Q: What surface of the target does the binder cover?

A: The target is Drosophila acylphosphatase. The binder, a nanobody, covers a largely hydrophobic helical face and a neighbouring aromatic loop, with lysines and an arginine around them. Structures and outcomes here are all computed, not measured.

Q: Here are the sequences, each numbered sequentially rather than by an antibody scheme.

Target: MGTKDAATQTFRRKRAPPPLKAPESPNRSVQINSGSFFPLPEDKTIYNCSFEIFGIVQGVSFRMYTLRKATKLGVFGWCKNTLDDTVKGEIEGYARPFDAMRLWLQYSGSPTSRIDKCIFGETKKLTKFTYQDFTIRMD

Starting binder: QVQLQESGGGLVQAGGSLRLSCAASGSVSSIFAMGWYRQAPGKQRELVAVILDDLPFYADSVKGRFTISRDNAKNTVYLQMDSLRPEDTAVYYCNAQSLLVTEPDYWGQGTQVTVSS

In silico complex, binder last:
């Protein structure tokens, strides 16, 4: 994690898309060659994990775009800015929305952001949602 | 309740190009990913490319030669295939995946791509 200059980096152009390479599936999805890119879920298991995003992710509307994306996908949870110039949070959803949200956090982000690293916590399996919406928490 | 209509397959010489199209119609509001898969005789179906909004992903075997793109207004996905090789010969299937846990994946009927030496 290099030295940060958030003010200078806030106005940079949107990053180039990720390298033209098929991503590895999220840690609960294993094979593509026997099915679709997002495998059919075996059941209605709800998945939950924490995340932390490093890079130019504050002052670039990252939390607002995260809320919009989560709402579009039907993913619940929360996100917030940290004192270390990162964005952290928690996501919760059925398999496909959950996997799509992780890919967005890892590779996309807001239009003017730069994602240097995305760390996901351990994925938990739940039988019921513990969140009912996606919210932006105060710093 | 989603229909996929493919077009653009055919016969082409090695080194040539083709552009596949796949238009989705019906109840498309829950479709979040579209892509292309291919199956050569005697082989398993394999991913070629998938696009999630504007975020593309490619199989290693086609990286740098194929480009997937999406026209969101038309619910249409395209596969531009350049520098084609005989090993790209296969039936190419369009695929659409829904956010709804109760919906199956949707598949086109496939379009033949044949690359001659």
């Amino acid at each position: 994690m290099g030295t940060k200059d958030a003010a200078t980096q806030t106005f940079r152009r949107k990053r180039a898309p990720p390298p033209l390479k098929a991503p590895e599936s999220p840690n609960r999805s294993v094979q593509i060659n026997s099915g679709s890119f997002f495998p059919l879920p075996e059941d209605k298991t709800i998945y939950n994990c924490s995340f932390e995003i490093f890079g130019i992710v504050q002052g670039v509307s990252f939390r607002m775009y995260t809320l919009r994306k989560a709402t579009k996908l039907g993913v619940f949870g929360w996100c917030k800015n940290t004192l270390d110039d990162t964005v952290k949070g928690e996501i919760e959803g059925y398999a496909r929305p959950f996997d799509a949200m992780r890919l967005w956090l890892q590779y996309s982000g807001s239009p003017t952001s730069r994602i240097d690293k995305c760390i996901f916590g351990e994925t938990k399996k739940l039988t019921k949602f513990t969140y009912q919406d996606f919210t932006i928490r105060m710093d | 309740q989603v229909q996929l209509q493919e077009s653009g397959g055919g016969l082409v010489q090695a080194g040539g190009s083709l552009r596949l199209s796949c238009a989705a119609s019906g109840s498309v509001s829950s479709i979040f990913a579209m892509g292309w898969y291919r199956q050569a005789p005697g082989k398993q179906r394999e991913l070629v490319a998938v696009i999630l909004d504007d975020l593309p992903f490619y199989a290693d075997s086609v990286k740098g030669r194929f480009t997937i793109s999406r026209d969101n207004a038309k619910n249409t996905v395209y596969l531009q295939m350049d520098s084609l090789r005989p090993e790209d010969t296969a039936v190419y299937y369009c695929n659409a995946q829904s956010l709804l846990v109760t919906e199956p994946d949707y598949w086109g009927q496939g379009t033949q791509v044949t690359v001659s030496s």

With this binder as the reference, is predicted binding worse or better with S98P and D105Q?

A: Far worse. In the binder's CDR3, the Ser98 backbone hydrogen-bonds to target Arg96, while Asp105 forms a salt bridge with that arginine and a hydrogen bond to target Ser36. Proline constrains the backbone and glutamine removes the charge, so either could be responsible. No reliable pose emerges.

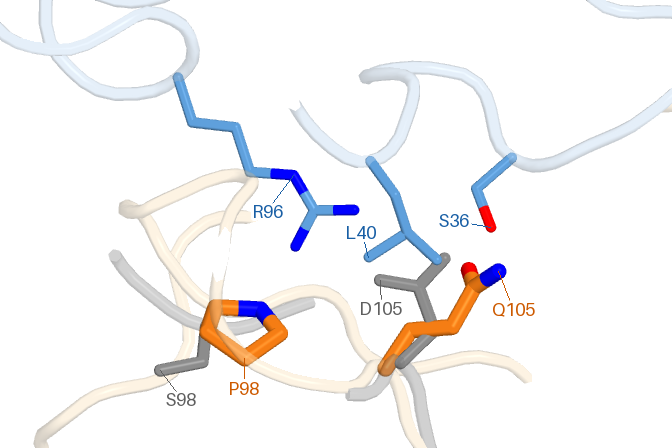
S98P and D105Q are overlaid on the earlier pose near target Ser36 and Arg96, with old side chains gray, new ones orange and target residues blue. Here and below, any dashes link polar atoms that lie close in one sampled model; only those that persist from model to model count as bonds in the text.

Q: Is complex formation predicted to be favoured or disfavoured by L52Y and Q97A?

A: Favoured, and this candidate becomes the reference. In CDR2, Leu52 lies against target Ala100 and Leu103. Tyrosine keeps those contacts, reaches target Phe38 and Lys69, and hydrogen-bonds to the Ala100 backbone. In CDR3, Ala97 gives up glutamine's contacts with target Phe38 and only grazes Arg96. The pose shifts, breaking the links from binder Asp53 to target Lys72 and binder Asp105 to target Ser36. Tyrosine's added reach plausibly helps, but neither mutation is tested alone.

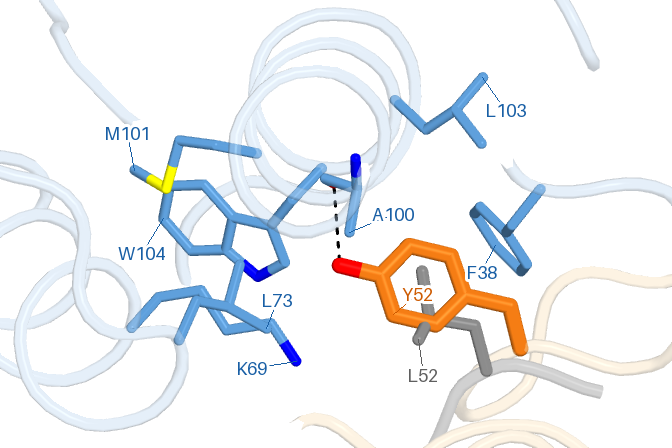
L52Y is shown with target Phe38, Lys69, Ala100 and Leu103.

Q: Say we engineer D53T and D105E into the binder. Predicted gain, loss, or no real change?

A: A large loss, with no dependable pose. Threonine cannot replace the salt bridge from CDR2's Asp53 to target Lys69. Glutamate keeps the charge facing target Arg96, though its extra length may fit poorly.

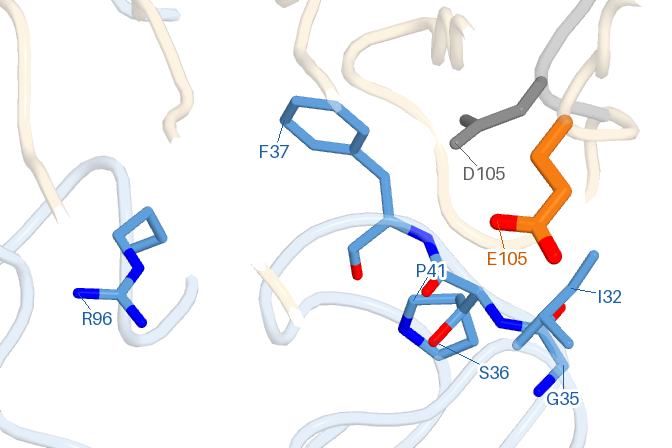
D105E is shown with target Ser36, Pro41 and Arg96.

Q: If the reference acquires L55T and D105S, which way is binding expected to move?

A: Sharply downward, most likely. CDR2's Leu55 rests on target Tyr107, and threonine offers that ring less hydrophobic surface. Serine removes the charge paired with target Arg96. The candidate cannot be placed confidently.

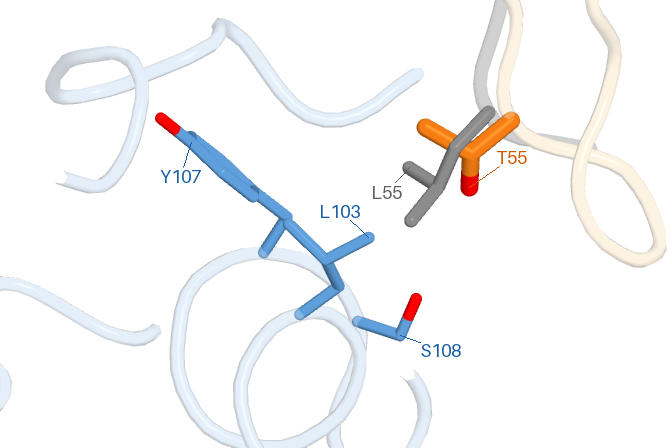
L55T is overlaid on the earlier pose near target Leu103 and Tyr107.

Q: Relative to the reference, is the L55V and V101D candidate modelled as tighter or looser?

A: Much looser, without a trustworthy pose. Valine has less reach toward target Tyr107. CDR3's Val101 sits against target Lys44 and Tyr94, where aspartate might pair with the lysine but would sacrifice nonpolar contact.

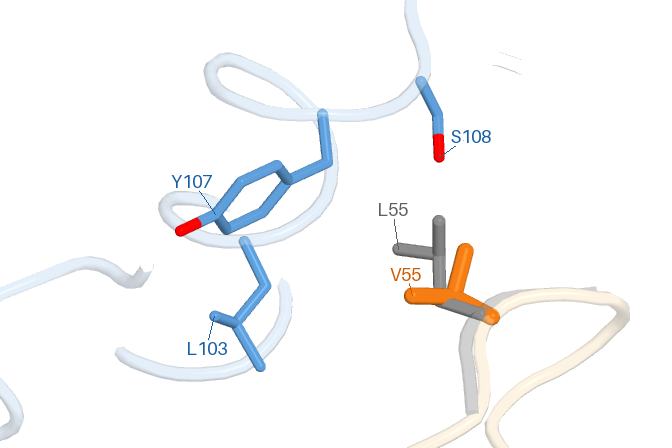
L55V is overlaid on the earlier pose near target Leu103 and Tyr107.

Q: Do V101A and D105L weaken the predicted interaction?

A: Yes, greatly, and the pose is uncertain. Alanine trims the side chain touching target Lys44 and Tyr94, while leucine cannot form a salt bridge with target Arg96.

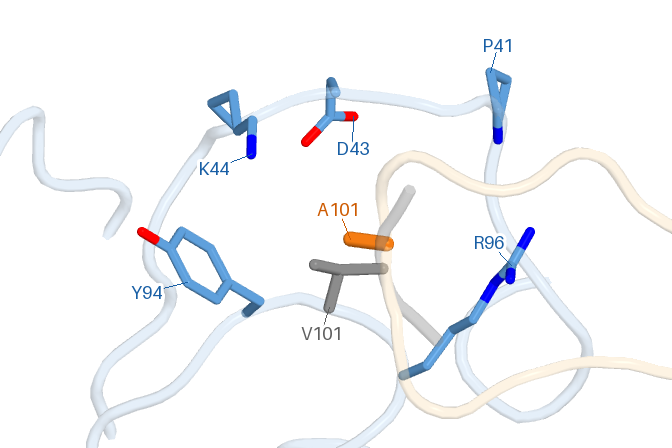
V101A is shown with target Pro41, Lys44 and Tyr94.

Q: Is computed binding worse or better with L55E and F57P?

A: Far worse, with no reliable placement. Glutamate puts a charge where leucine meets target Tyr107. Proline removes the CDR2 ring that lies against target Phe37 and Leu103, and may distort the backbone too.

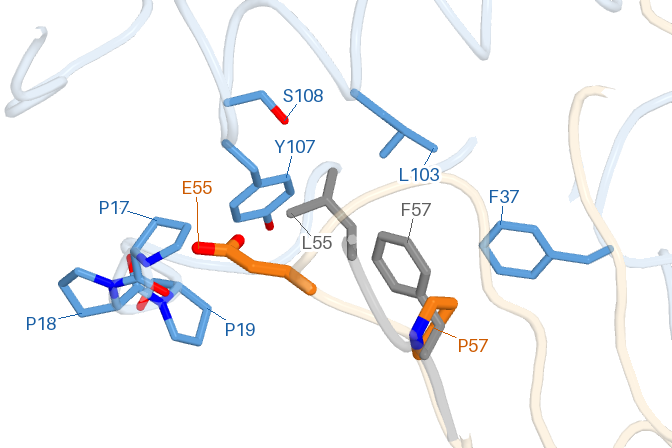
L55E and F57P are overlaid on the earlier pose near target Phe37, Leu103 and Tyr107.

Q: Do the predictions favour or disfavour the complex with F32M and D53E?

A: They strongly disfavour it. In CDR1, methionine touches target Phe38, Arg96 and Ala100 just as Phe32 does, and glutamate keeps the salt bridge to target Lys69. The contacts do not explain this result.

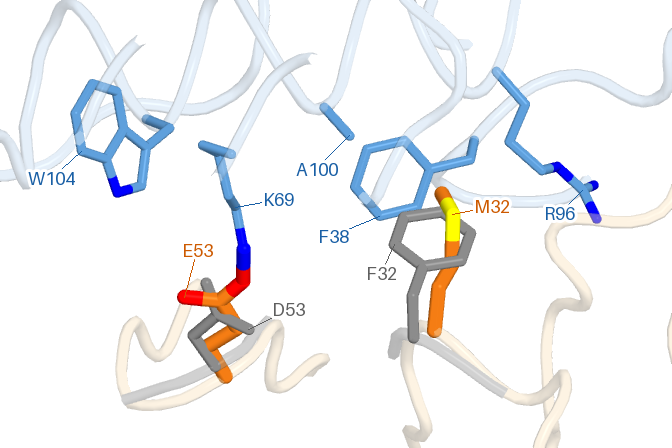
F32M and D53E are shown with target Phe38, Lys69, Arg96 and Ala100.

Q: Suppose we introduce V50L and Y52I. Is a gain or a loss expected?

A: A large loss. CDR2's position 50 still touches target Phe37, but the pose shifts and Ile52 keeps only target Phe38. It loses tyrosine's contacts with target Lys69, Ala100 and Leu103, including the hydrogen bond, which may account for the drop.

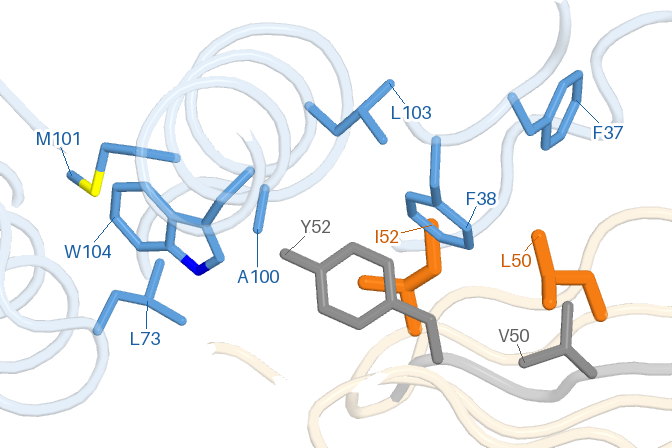
V50L and Y52I are shown with target Phe37, Phe38, Ala100 and Leu103.

Q: Where would L55P and A97L take predicted binding?

A: Steeply downward, leaving no credible pose. Proline replaces the leucine against target Tyr107 and restricts CDR2. Leucine adds bulk where Ala97 just brushes target Arg96, possibly crowding the shifted interface.

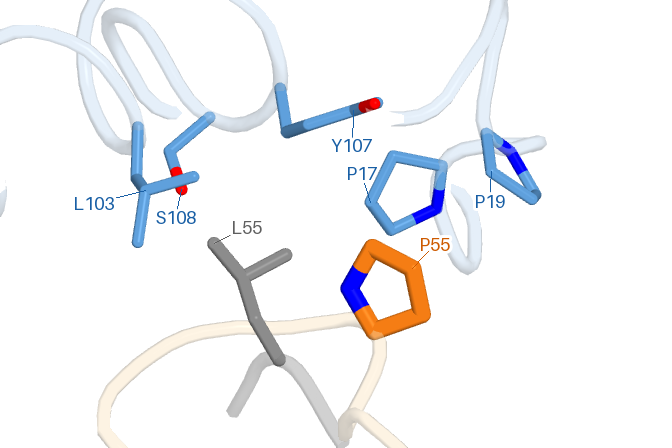
L55P is overlaid on the earlier pose near target Leu103 and Tyr107.

Q: Is the Y52G and L99I candidate predicted to bind more tightly or more loosely?

A: Far more loosely, and its position is unresolved. Glycine removes the ring and hydroxyl that engage the target around Ala100. Isoleucine branches closer to the backbone than CDR3's Leu99, which may spoil the fit against target Leu73.

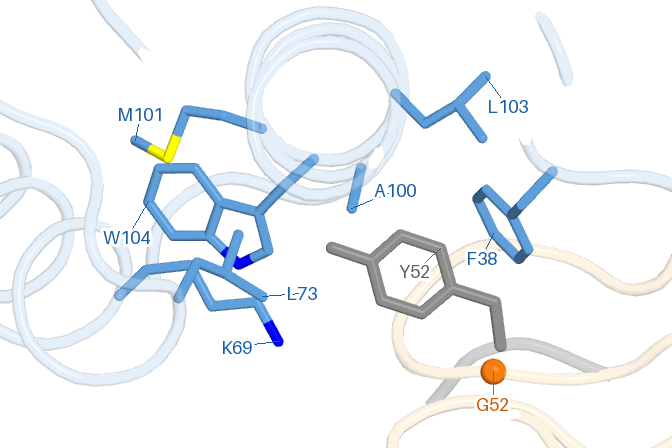
Y52G is overlaid on the earlier pose near target Phe38, Ala100 and Leu103.

Q: Are L99F and D105I expected to weaken the interaction?

A: Yes, severely, with no convincing pose. Phenylalanine stays hydrophobic but brings more bulk to target Leu73, and isoleucine leaves target Arg96 without its acidic partner.

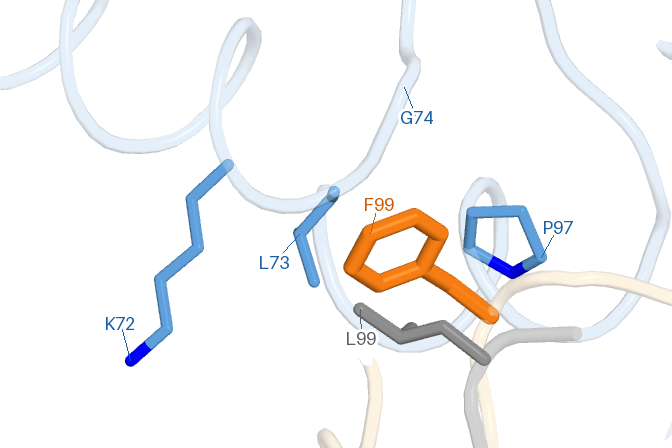
L99F is shown with target Lys72, Leu73 and Pro97.

Q: Is modelled binding worse or better with L55P and F57L?

A: Much worse, and the pose is unreliable. Proline again alters the contact with target Tyr107, while leucine lacks phenylalanine's flat face for target Phe37 and Leu103. Both may erode CDR2's hydrophobic patch.

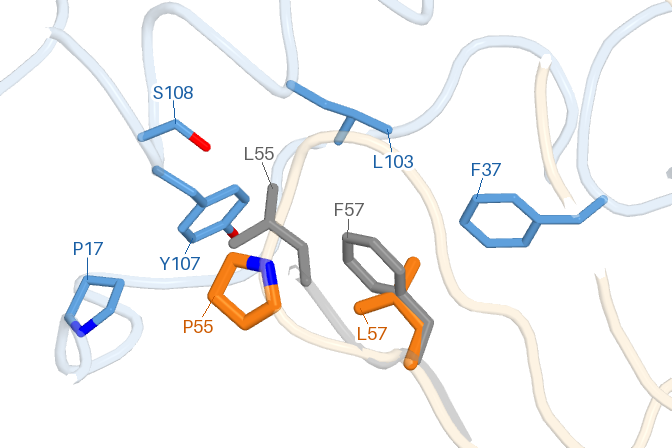
L55P and F57L are overlaid on the earlier pose near target Phe37, Leu103 and Tyr107.

Q: Is complex formation computed to be favoured or disfavoured by S98L and D105S?

A: Heavily disfavoured, without a secure pose. Both original residues hold target Arg96. Leucine could in principle keep the backbone hydrogen bond of Ser98, but serine cannot supply the charge of Asp105.

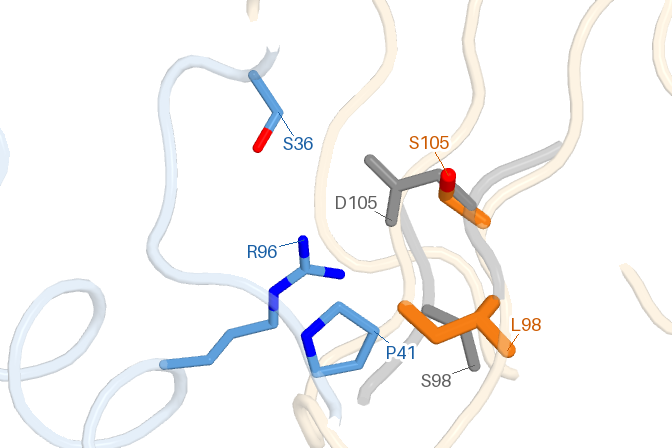
S98L and D105S are overlaid on the earlier pose near target Ser36, Pro41 and Arg96.

Q: Say we make F32L and D54N. Predicted gain, loss, or no real change?

A: A gain, and this candidate becomes the reference. Leu32 keeps phenylalanine's contacts with target Phe38, Arg96 and Ala100, while CDR2's position 54 has no consistent contact before or after. The pose shifts: binder Asp53 gains a hydrogen bond to target Ser108, and binder Ala33 leaves target Phe38. That resettling may help, but neither mutation can be credited alone.

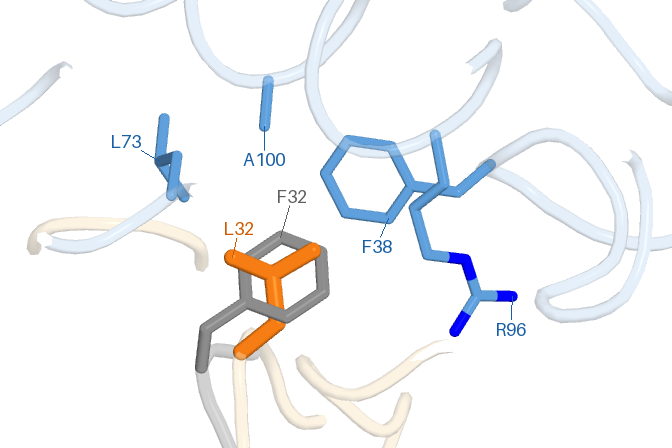
F32L is shown with target Phe38, Arg96 and Ala100.

Q: If the reference acquires D53S and F57G, which way does predicted binding go?

A: Far downward, with no dependable pose. Asp53 now holds target Lys69 and Ser108, and serine cannot keep the salt bridge. Glycine removes the ring spanning target Phe37, Leu103 and Tyr107.

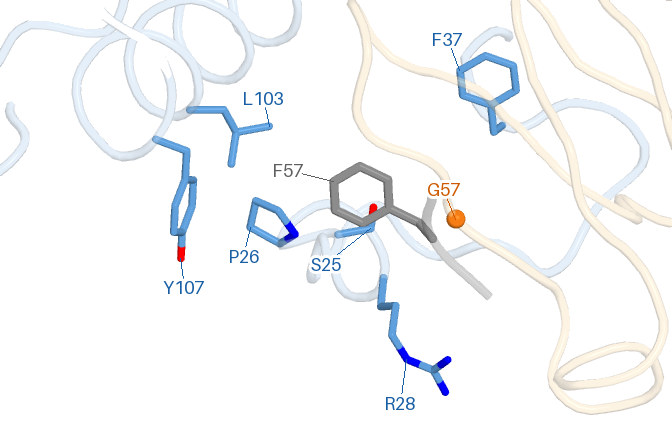
F57G is shown with target Phe37, Leu103 and Tyr107.

Q: Is the Y52V and L55E candidate modelled as tighter or looser than the reference?

A: Much looser. In a shifted pose, Val52 touches target Phe37 and Phe38 but loses Ala100 and Leu103, and Glu55 trades target Tyr107 for a salt bridge with Arg28. Binder Asp53 also releases target Ser108, and binder Leu99 leaves target Leu73. The new salt bridge apparently cannot offset these losses.

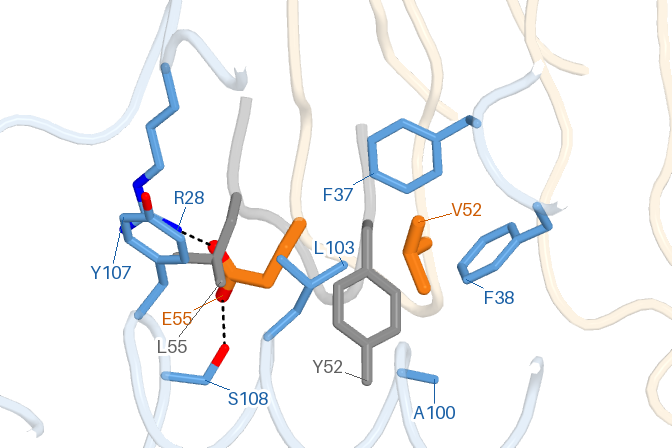
Y52V and L55E are shown with target Arg28, Phe37, Phe38 and Tyr107.

Q: Do Y52S and D105V weaken the computed interaction?

A: Yes, greatly, and no reliable pose emerges. Serine has a hydroxyl but lacks tyrosine's reach to the target's Ala100 backbone. Valine might preserve aspartate's contact with target Pro41, but not its salt bridge to Arg96.

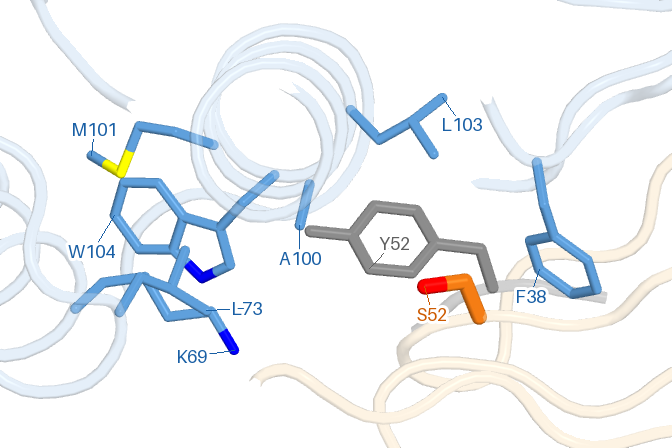
Y52S is shown with target Phe38, Ala100 and Leu103.

Q: Which design is best overall?

A: The one carrying F32L, L52Y, D54N and Q97A. It has a confidently modelled interface and is predicted to bind far better than the start.

Its sequence: QVQLQESGGGLVQAGGSLRLSCAASGSVSSILAMGWYRQAPGKQRELVAVIYDNLPFYADSVKGRFTISRDNAKNTVYLQMDSLRPEDTAVYYCNAASLLVTEPDYWGQGTQVTVSS

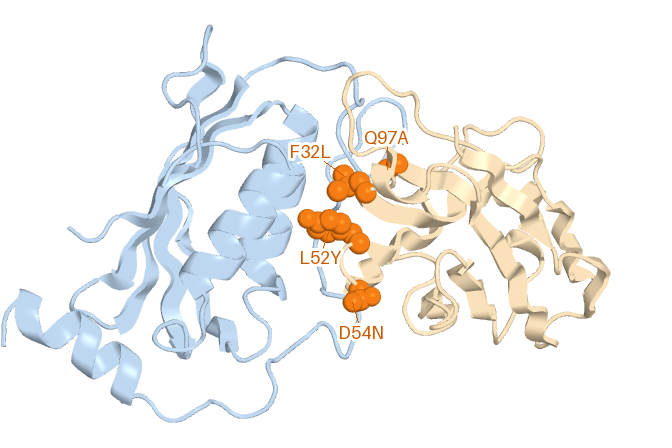
The whole final complex is shown with the target pale blue, the binder pale orange and side chains that differ from the start as orange spheres.

Q: What does this target want from a binder?

A: The predictions favour a hydrophobic centre with acidic partners at its edges. Binder Tyr52 supplies a ring against target Phe38 and Leu103 and a hydrogen bond to the Ala100 backbone, with binder Leu32 also meeting Phe38 and Ala100. Binder Leu55 and Phe57 cover target Tyr107, and Phe57 joins Val50 and the framework's Tyr37 and Leu47 around target Phe37. Binder Leu99 and Val101 add nonpolar contacts with target Leu73 and Pro41.

At the edges, binder Asp53 pairs with target Lys69 and Ser108, while binder Asp105 and the Ser98 backbone hold target Arg96.

The predictions argue against shrinking the binder's Tyr52 or Phe57, replacing Leu55, putting proline into these loops, or exchanging either aspartate, even for glutamate. Because the mutations come in pairs, these preferences are inferences from recurring patterns.